Side-chain swaps in a nanobody designed against UPF0235 protein W02_18180

The target was UPF0235 protein W02_18180 from an unclassified Nitrospira, possibly a single domain of it: MNHDMIVETEDGAVLRVQVQPRGSRTECVGRQGDALKIRTVSPPVDGMANEELIRFLASALTVPRAAVTIQSGSQSRQKRVKIRGVTAQYIAGRLIPKEREP

The starting nanobody, numbered sequentially along its chain: EVQLVESGGGLVQPGGSLRLSCAASGSISRIISGAWYRQAPGKGRELVAGISDDGRTHYADSVKGRFTISRDNAKNTLYLQMNSLRPEDTAVYYCAFTIVDGSTGRIVLYWGQGTLVTVSS

This is the structural model for those sequences.
């Protein structure tokens, strides 16, 4: 299943994120519009927030750090992040929570 | 809230072995992945090994063949078996879990406090 936040590519997928720095912990908050909202513990300095975002995604998706790159928006809260070696379905299953209760 | 507790660090001679454990407790809906990181003095924190909920593993090149990551899903516990230890493996080892937090439903990266491993004669 494709989401408007995730676009499949030949060697991976591109995920749209909205980054909120200065969090008490690094977490995926959920969908916000056409992006996945991720709160980071870093100060609002682009390099630091970007490094925390990459670390979070690499850990959550169990991929090498090198497989995660910020394709666009490195100085913006709105970013497109390339993740190599995974499908859009794999990303969605791990980062887009299914908020069902019986 | 989730808490991670590492154990198993200590002093060991070169060529020796240690087994690290990391137990997660608290409001946990699902564990997505686990990882071990390490940090030597004056250096950045580096990934040592990772394991996903579907069993995928990844190892740093410096530890392949010597270290094995595993987990016990029933106990929410992550392990690192470290064999053939070398002085350059000396570091504080941290566990990390990516967890669906049971109270909020959010996906959160949690860290343990660290456990020191010293490899020295």
């Amino acid at each position: 299943m494709n989401h408007d936040m995730i676009v499949e590519t030949e060697d991976g997928a591109v995920l749209r994120v909205q980054v909120q720095p200065r969090g008490s912990r690094t977490e995926c908050v959920g969908r916000q519009g056409d992006a996945l909202k991720i709160r980071t513990v870093s100060p609002p300095v682009d390099g630091m927030a970007n490094e925390e975002l990459i670390r979070f995604l690499a850990s959550a998706l169990t991929v090498p750090r090198a497989a995660v790159t910020i394709q666009s928006g490195s100085q913006s809260r709105q970013k497109r992040v390339k993740i190599r070696g995974v499908t859009a379905q794999y990303i969605a299953g791990r980062l887009i929570p299914k908020e069902r209760e019986p | 809230e989730v808490q991670l507790v590492e154990s198993g660090g200590g002093l060991v001679q070169p060529g020796g072995s240690l087994r690290l454990s990391c137990a997660a407790s608290g409001s946990i809906s699902r564990i997505i992945s686990g990882a071990w990181y390490r940090q030597a003095p004056g250096k950045g924190r580096e990934l040592v090994a990772g394991i996903s909920d579907d069993g995928r593993t990844h190892y740093a090149d410096s530890v392949k063949g010597r270290f094995t990551i595993s987990r016990d899903n029933a106990k929410n516990t992550l392990y690192l078996q470290m064999n053939s230890l070398r002085p350059e493996d000396t570091a504080v080892y941290y566990c990390a879990f990516t967890i669906v937090d049971g109270s909020t439903g959010r996906i959160v990266l949690y860290w343990g406090q660290g456990t020191l491993v010293t490899v020295s004669s």

All structures and binding outcomes here were computed, and none was measured in an experiment.

1. The first variant was I32P+V108L. In the binder, I32 of CDR1 rested against target R94, and V108 of CDR3 lay against target R25 and E27. Computed for this pair: much weaker binding to the target. No reliable pose emerged. Proline restricts the backbone and leucine branches farther out than valine, so either swap could have spoiled a close fit.

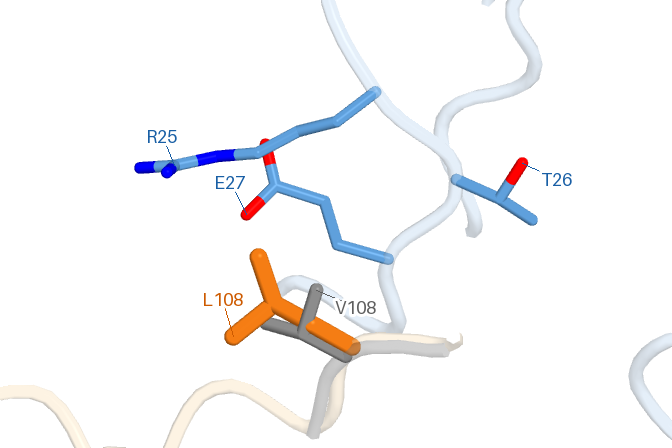
V108L beside target R25, T26 and E27, with the old side chain gray, the new one orange and target residues blue. Each close-up shows one of several predicted models, with close polar atoms joined by dashes; the description keeps to bonds found in a majority of the models.

2. T104S+R106S+I107Q+L109K altered CDR3. T104 grazed target R25, and R106 formed a salt bridge with target E27. I107 and L109 made backbone hydrogen bonds to target C28 and T26, while their side chains met target L95 and P97, and F56, respectively. Due to these swaps, the interaction was predicted to be severely undermined. The binder could not be placed with confidence, plausibly because it gave up a charge pair while bringing long polar side chains to a nonpolar patch.

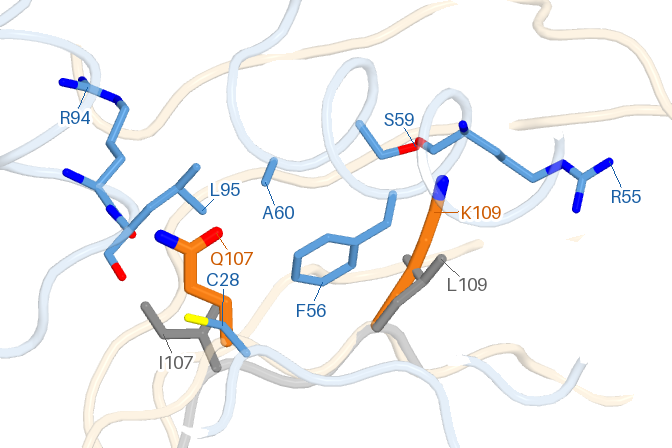
I107Q and L109K laid onto the parent pose, near target C28, F56 and L95.

3. S52F+I107Q+V108I+L109K changed binder S52, which touched target T62 from CDR2, and the CDR3 stretch that ran along target R25 to C28. Predicted binding after these swaps was far worse than that of the parent sequence, with no dependable pose. I107Q and L109K recurred from variant 2, casting suspicion on burying glutamine and lysine near target L95 and F56, though neither was tested alone.

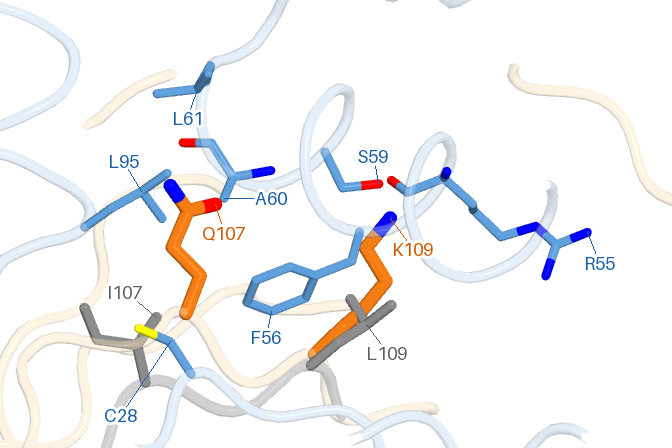
I107Q and L109K overlaid on the parent pose, with target C28, R55, F56 and L95.

4. Next came R56S+G102A+I107T. Binder R56 in CDR2 lay against target Y90 and hydrogen-bonded to it, G102 had no lasting contact, and I107 sat against target L95 and P97. Computed for the trio: tighter binding, and it became the parent sequence. The pose shifted, and neither S56 nor A102 held a steady contact. T107 kept the backbone bond to target C28, nestled against F56 and L95, and hydrogen-bonded to the backbone of R94. Binder T98 gained a hydrogen bond to target S59 and I32 reached target A60, although D101 and Y110 lost their bonds to target R25, and binder R30 came near the like-charged R94. Threonine, offering both a hydroxyl and a methyl group, may have suited this partly polar site, but its contribution was not isolated.

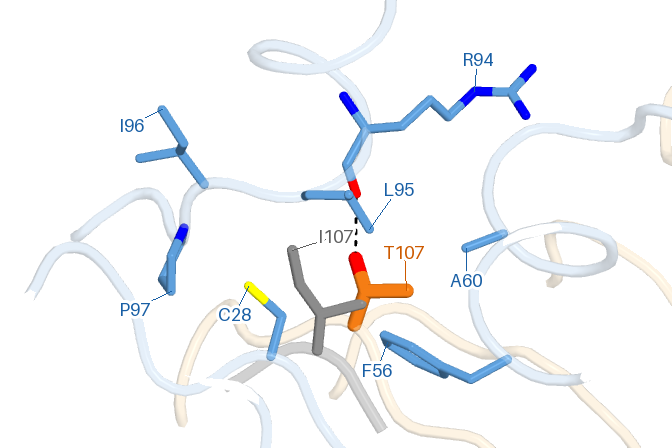
I107T among target C28, F56, R94, L95 and P97.

5. S103T+T107S changed binder S103, which had no steady partner, and T107, which met target C28, F56, R94 and L95. Due to this pair, the modelled interaction was badly undermined. T103 remained without a partner. S107 kept both hydrogen bonds but no longer touched target F56 or L95, and binder Y110 regained its bond to target R25. The likeliest inference was that the methyl group of T107 mattered, and a hydroxyl alone was not enough.

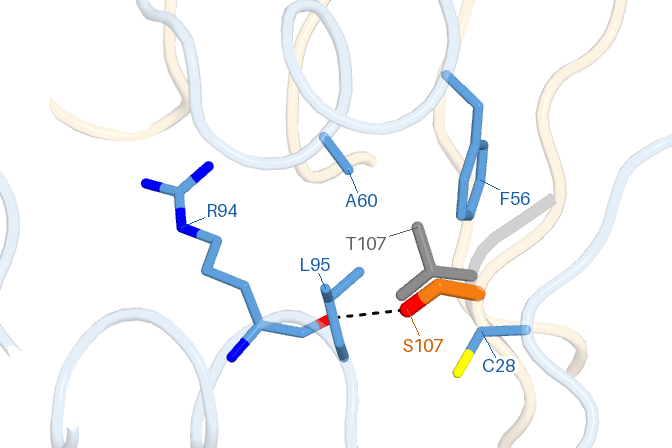
T107S with target C28, F56, R94 and L95.

6. In I32M+V108I, binder I32 had been resting on target A60 and R94, and V108 on target R25 and E27. Binding afterward was expected to be far worse than that of the parent sequence, and the pose was uncertain. Both swaps preserved hydrophobic character, which suggested that shape mattered at one or both sites.

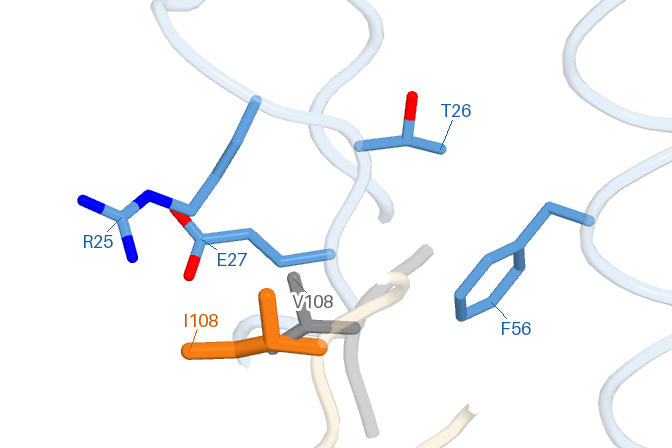
V108I next to target R25, T26, E27 and F56.

7. T98S+A102N+T104L+L109M fell within CDR3. T98 hydrogen-bonded to target S59 and touched A60, L109 lay against target T26 and F56, and A102 and T104 had no regular contacts. Computed for this set: much weaker binding, without a trustworthy pose. Serine lacks threonine's methyl group and methionine is more flexible than leucine, so the fit against the target helix carrying F56 to A60 may have loosened.

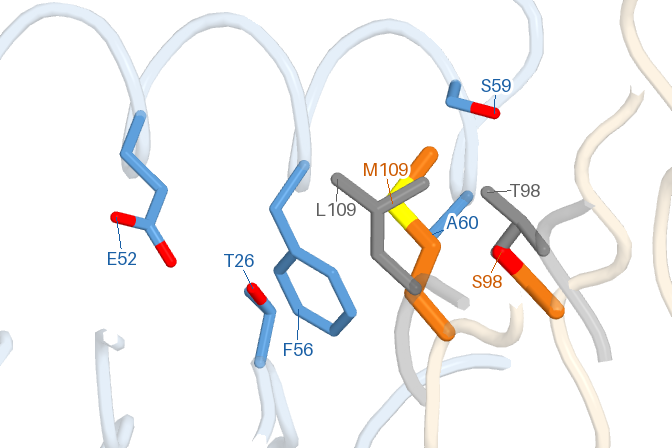
L109M and T98S near target T26, F56, S59 and A60.

8. I32H+G105S+R106D replaced binder I32, beside target A60 and R94, and G105, which brushed target P97. It also replaced R106, which paired with target E27 and lay across C28, V29 and P97, close to the positive R39. Due to these swaps, the interaction was predicted to be greatly undermined. No pose was convincing. Aspartate would face E27 with the same charge and cover less surface than arginine, a plausible cost alongside the polar ring at binder position 32.

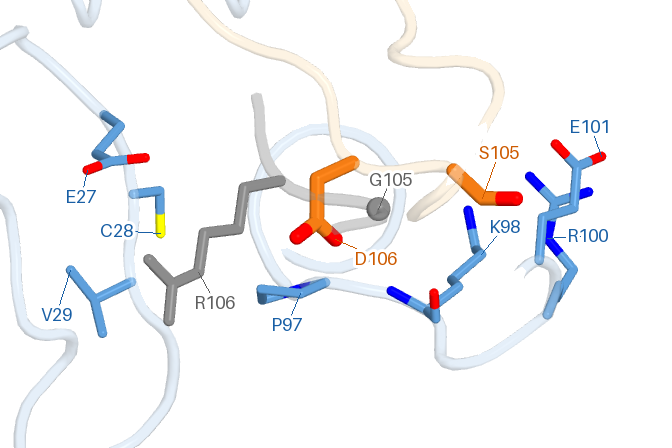
R106D and G105S laid onto the parent pose, beside target E27, V29 and P97.

9. S33D+S52I+T98I+R106K touched every CDR. Binder S33 hydrogen-bonded to the backbone of target S59, T98 also bonded to S59, S52 met target T62, and R106 paired with target E27. Modelled binding after these swaps was far below that of the parent sequence, and the binder's position was unresolved. Lysine preserved the positive charge, but aspartate and isoleucine both lack the hydroxyl groups that probably served S59.

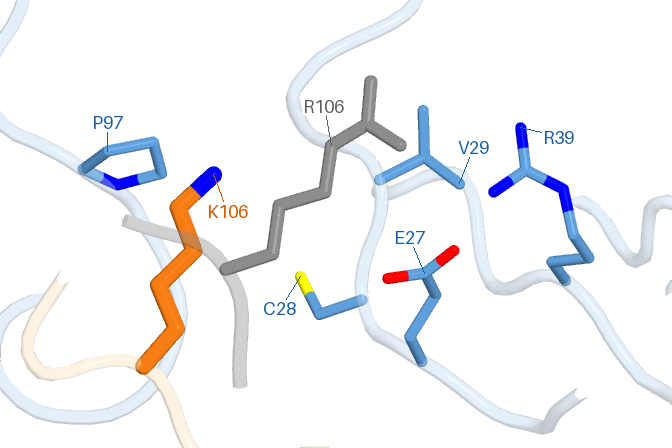
R106K with target E27, C28, V29, R39 and P97.

10. V108Q+Y110P flanked binder L109, replacing the valine against target R25 and E27 and a tyrosine that only skimmed R25. Computed for the pair: much weaker binding, with no credible pose. Proline has no backbone NH and may have distorted the stretch bonded to the target's backbone, while glutamine removed a compact, strand-favoring side chain.

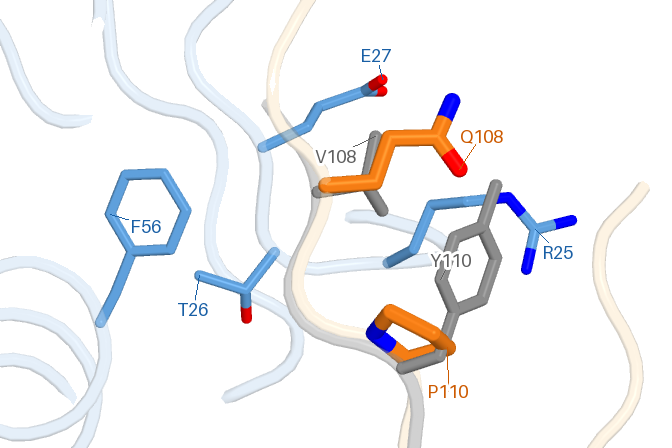
V108Q and Y110P overlaid on the parent pose, near target R25, T26 and E27.

11. D53S+T98I replaced binder D53, the CDR2 salt-bridge partner of target R94, and T98, which bonded to target S59. Due to these swaps, the computed interaction was heavily undermined. The complex had no well-defined arrangement. Serine cannot supply the charge, nor isoleucine the hydroxyl, so either loss might have been responsible.

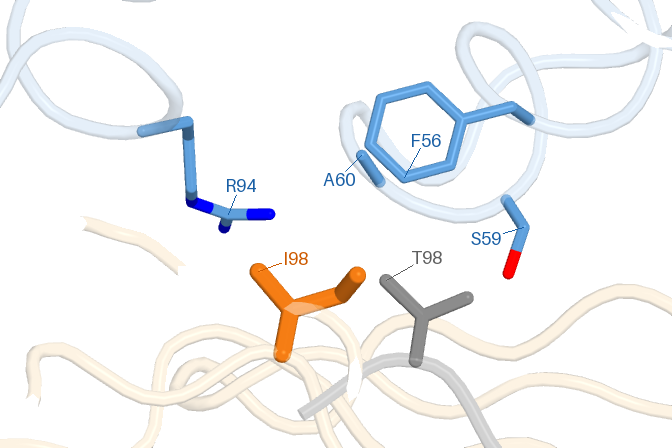
T98I facing target F56, S59, A60 and R94.

12. T98L+A102F+R106F+Y110F made CDR3 more hydrophobic. T98 had engaged target S59 and R106 target E27, whereas A102 had no steady contact and Y110 just reached target R25. Binding after these swaps was predicted to be far worse than that of the parent sequence. No reliable pose was found, suggesting that added nonpolar bulk could not stand in for the hydrogen bond and salt bridge.

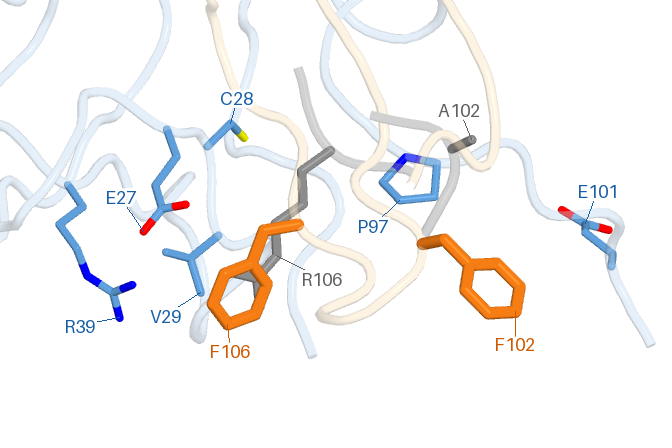
R106F and A102F with target E27, V29, R39, P97 and E101.

13. In D53G+A102S+G105L+L109Y, binder D53 had paired with target R94 and L109 had fitted against target T26 and F56. G105 grazed target P97, and A102 lacked a partner. Computed for this combination: much weaker binding. The pose was unsettled, perhaps because the salt bridge was removed while a large ring was introduced where leucine had fitted.

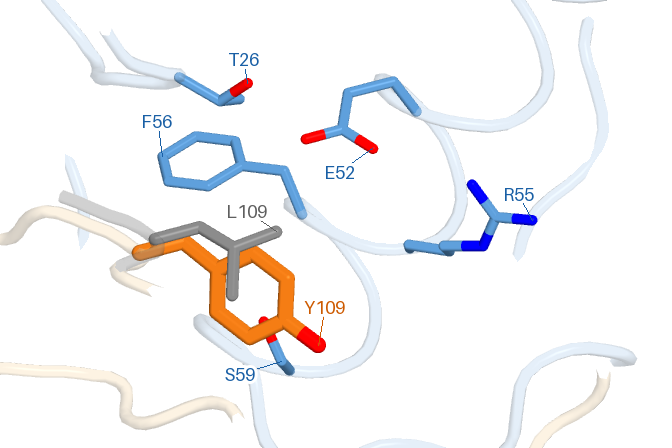
L109Y laid onto the parent pose, among target T26, R55, F56 and S59.

14. T107Y+V108F put aromatic rings in place of binder T107, which bonded to target C28 and R94, and V108, which lay on target R25 and E27. Due to this pair, the interaction was predicted to be strongly undermined. The binder adopted a different pose. Y107 lay against target F56, S59 and A60 without either hydrogen bond, and F108 had no persistent contact. The rings were probably too large to let the two backbones pair.

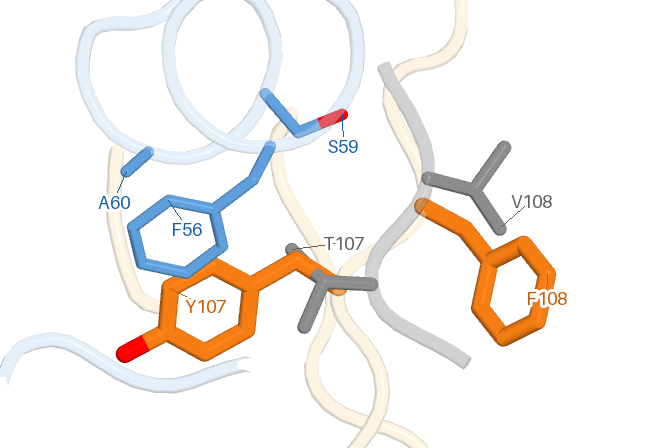
T107Y and V108F near target F56, S59 and A60, with the old binder laid onto the new pose.

15. R30Y+D53E changed the binder on either side of a charge interaction: R30 in CDR1 sat near the like-charged target R94, and D53 formed a salt bridge with it. Predicted binding afterward was worse than that of the parent sequence. Y30 made no steady contact, and E53 kept the bridge, so the contacts did not explain the decline. Glutamate's extra length may have given a poorer geometry.

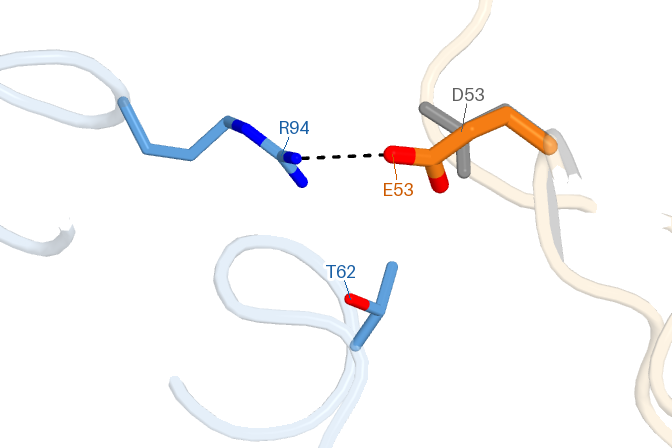
D53E beside target T62 and R94.

16. S103K+G105E introduced charges into CDR3, where S103 had no steady contact and G105 brushed target P97. Computed for this pair: essentially unaltered binding, and the parent sequence was kept. K103 found no regular partner, and E105 only skimmed target P97 and K98. Both side chains probably stayed largely in solvent, where charge costs little.

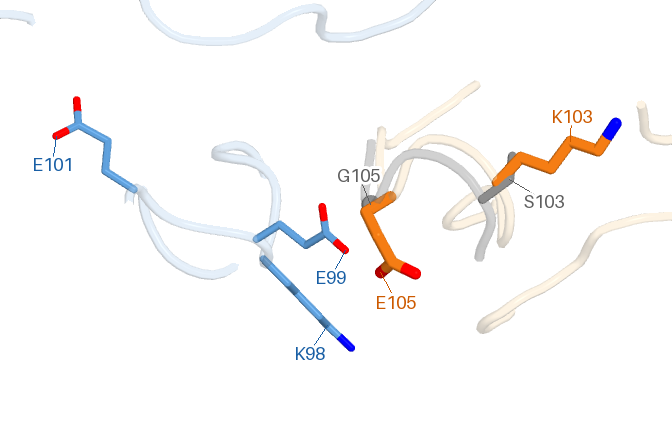
G105E and S103K near target K98, E99 and E101.

17. R30Q+I32Y+T98H+R106L replaced binder R30 and I32 near target R94, T98 at target S59 and A60, and R106 at target E27. Due to these swaps, the modelled interaction was severely undermined, leaving no dependable pose. Rings at positions 32 and 98 may have crowded target A60, and leucine could not pair with E27.

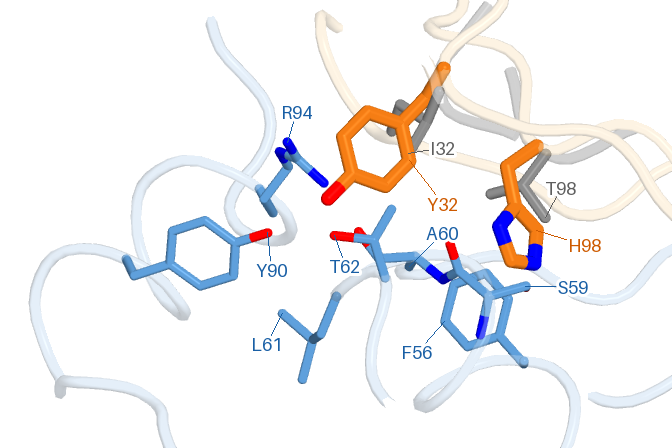
T98H and I32Y overlaid on the parent pose, around target S59, A60, Y90 and R94.

18. G34Q+S103G changed a CDR1 and a CDR3 residue, neither in steady contact with the target. Binding after these swaps was predicted to be better than that of the parent sequence, and both were carried forward. Neither new residue gained a contact. Binder Y110 hydrogen-bonded to target R25 again, while R106 drew near that like charge and T107 lost touch with target L95. These changes did not clearly explain the gain, which may have come indirectly through loop shape.

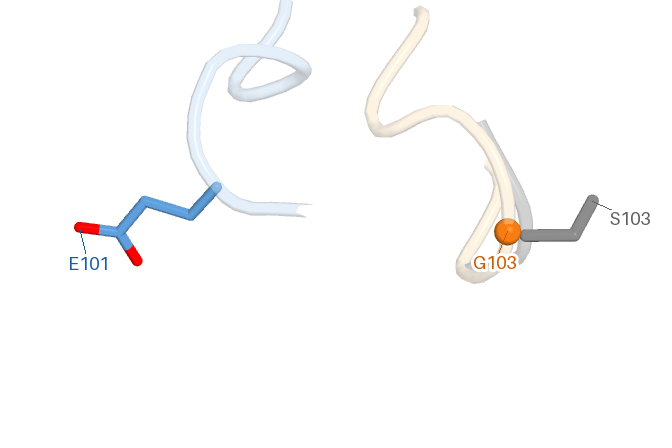
S103G with target E101.

19. In R30Y+S52N+D101N+Y110N, binder R30 by now had no steady contact, S52 touched target T62, D101 grazed target R25, and Y110 hydrogen-bonded to R25. Computed for this set: tighter binding, so it was retained. N52 still touched T62, while Y30, N101 and N110 had no lasting contacts. Binder L109 gained contact with target R55, and R106 was no longer close to target R25. Closer packing and less repulsion may have helped, though no single swap could be credited. R30Y appeared here too, making D53E the likelier cost in variant 15.

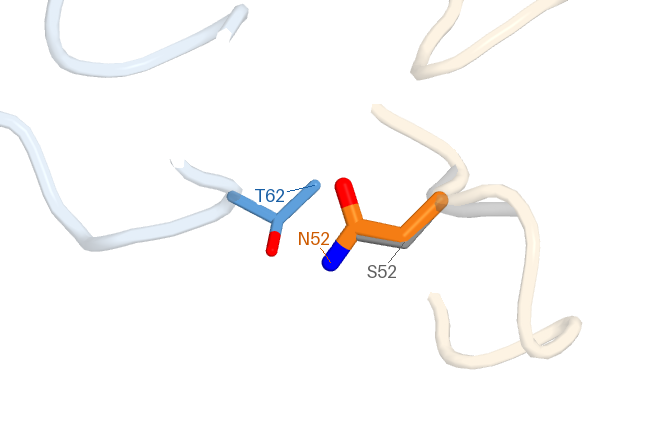
S52N against target T62.

Variant 19 was the best design overall, with a confidently modelled interface and predicted binding far better than at the start. It carried R30Y+G34Q+S52N+R56S+D101N+G102A+S103G+I107T+Y110N.

Its sequence was: EVQLVESGGGLVQPGGSLRLSCAASGSISYIISQAWYRQAPGKGRELVAGINDDGSTHYADSVKGRFTISRDNAKNTLYLQMNSLRPEDTAVYYCAFTIVNAGTGRTVLNWGQGTLVTVSS

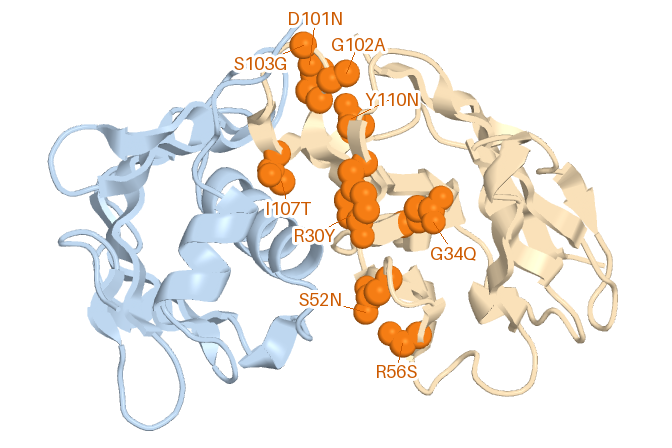
The whole final complex, with the target pale blue, the binder pale orange and side chains that differ from the start as orange spheres.

The predictions favored a binder whose CDR3 paired its backbone with target T26 and C28, through positions 109 and 107. Threonine suited 107, combining a hydrogen bond to the backbone of target R94 with contacts to F56 and L95, the latter present again in the final model. Valine was favored at 108, against target R25 and E27, and leucine at 109, against target T26, R55 and F56. Arginine at 106 supplied the salt bridge to target E27.

Around target S59 and A60, the models favored small hydroxyl-bearing residues, binder S33 and T98, with the nonpolar I32 alongside. Target R94 was best met by aspartate at 53, and target T62 accepted a small polar residue at 52. The binder's framework also took part, with E1 pairing with target R25, W111 bonding to target E52, and Y37, R45 and W111 meeting target R55.

The predictions argued against rings or long polar side chains at binder positions 107 to 109, trimming T107 to serine, and giving up the charges at 53 and 106 or the hydroxyl at 98. Even conservative swaps at 32 and 108 appeared only in much weaker variants, whereas peripheral positions such as 30, 101 and 103 left more room for change. Because every variant combined swaps, these preferences remained inferences from the predicted pattern.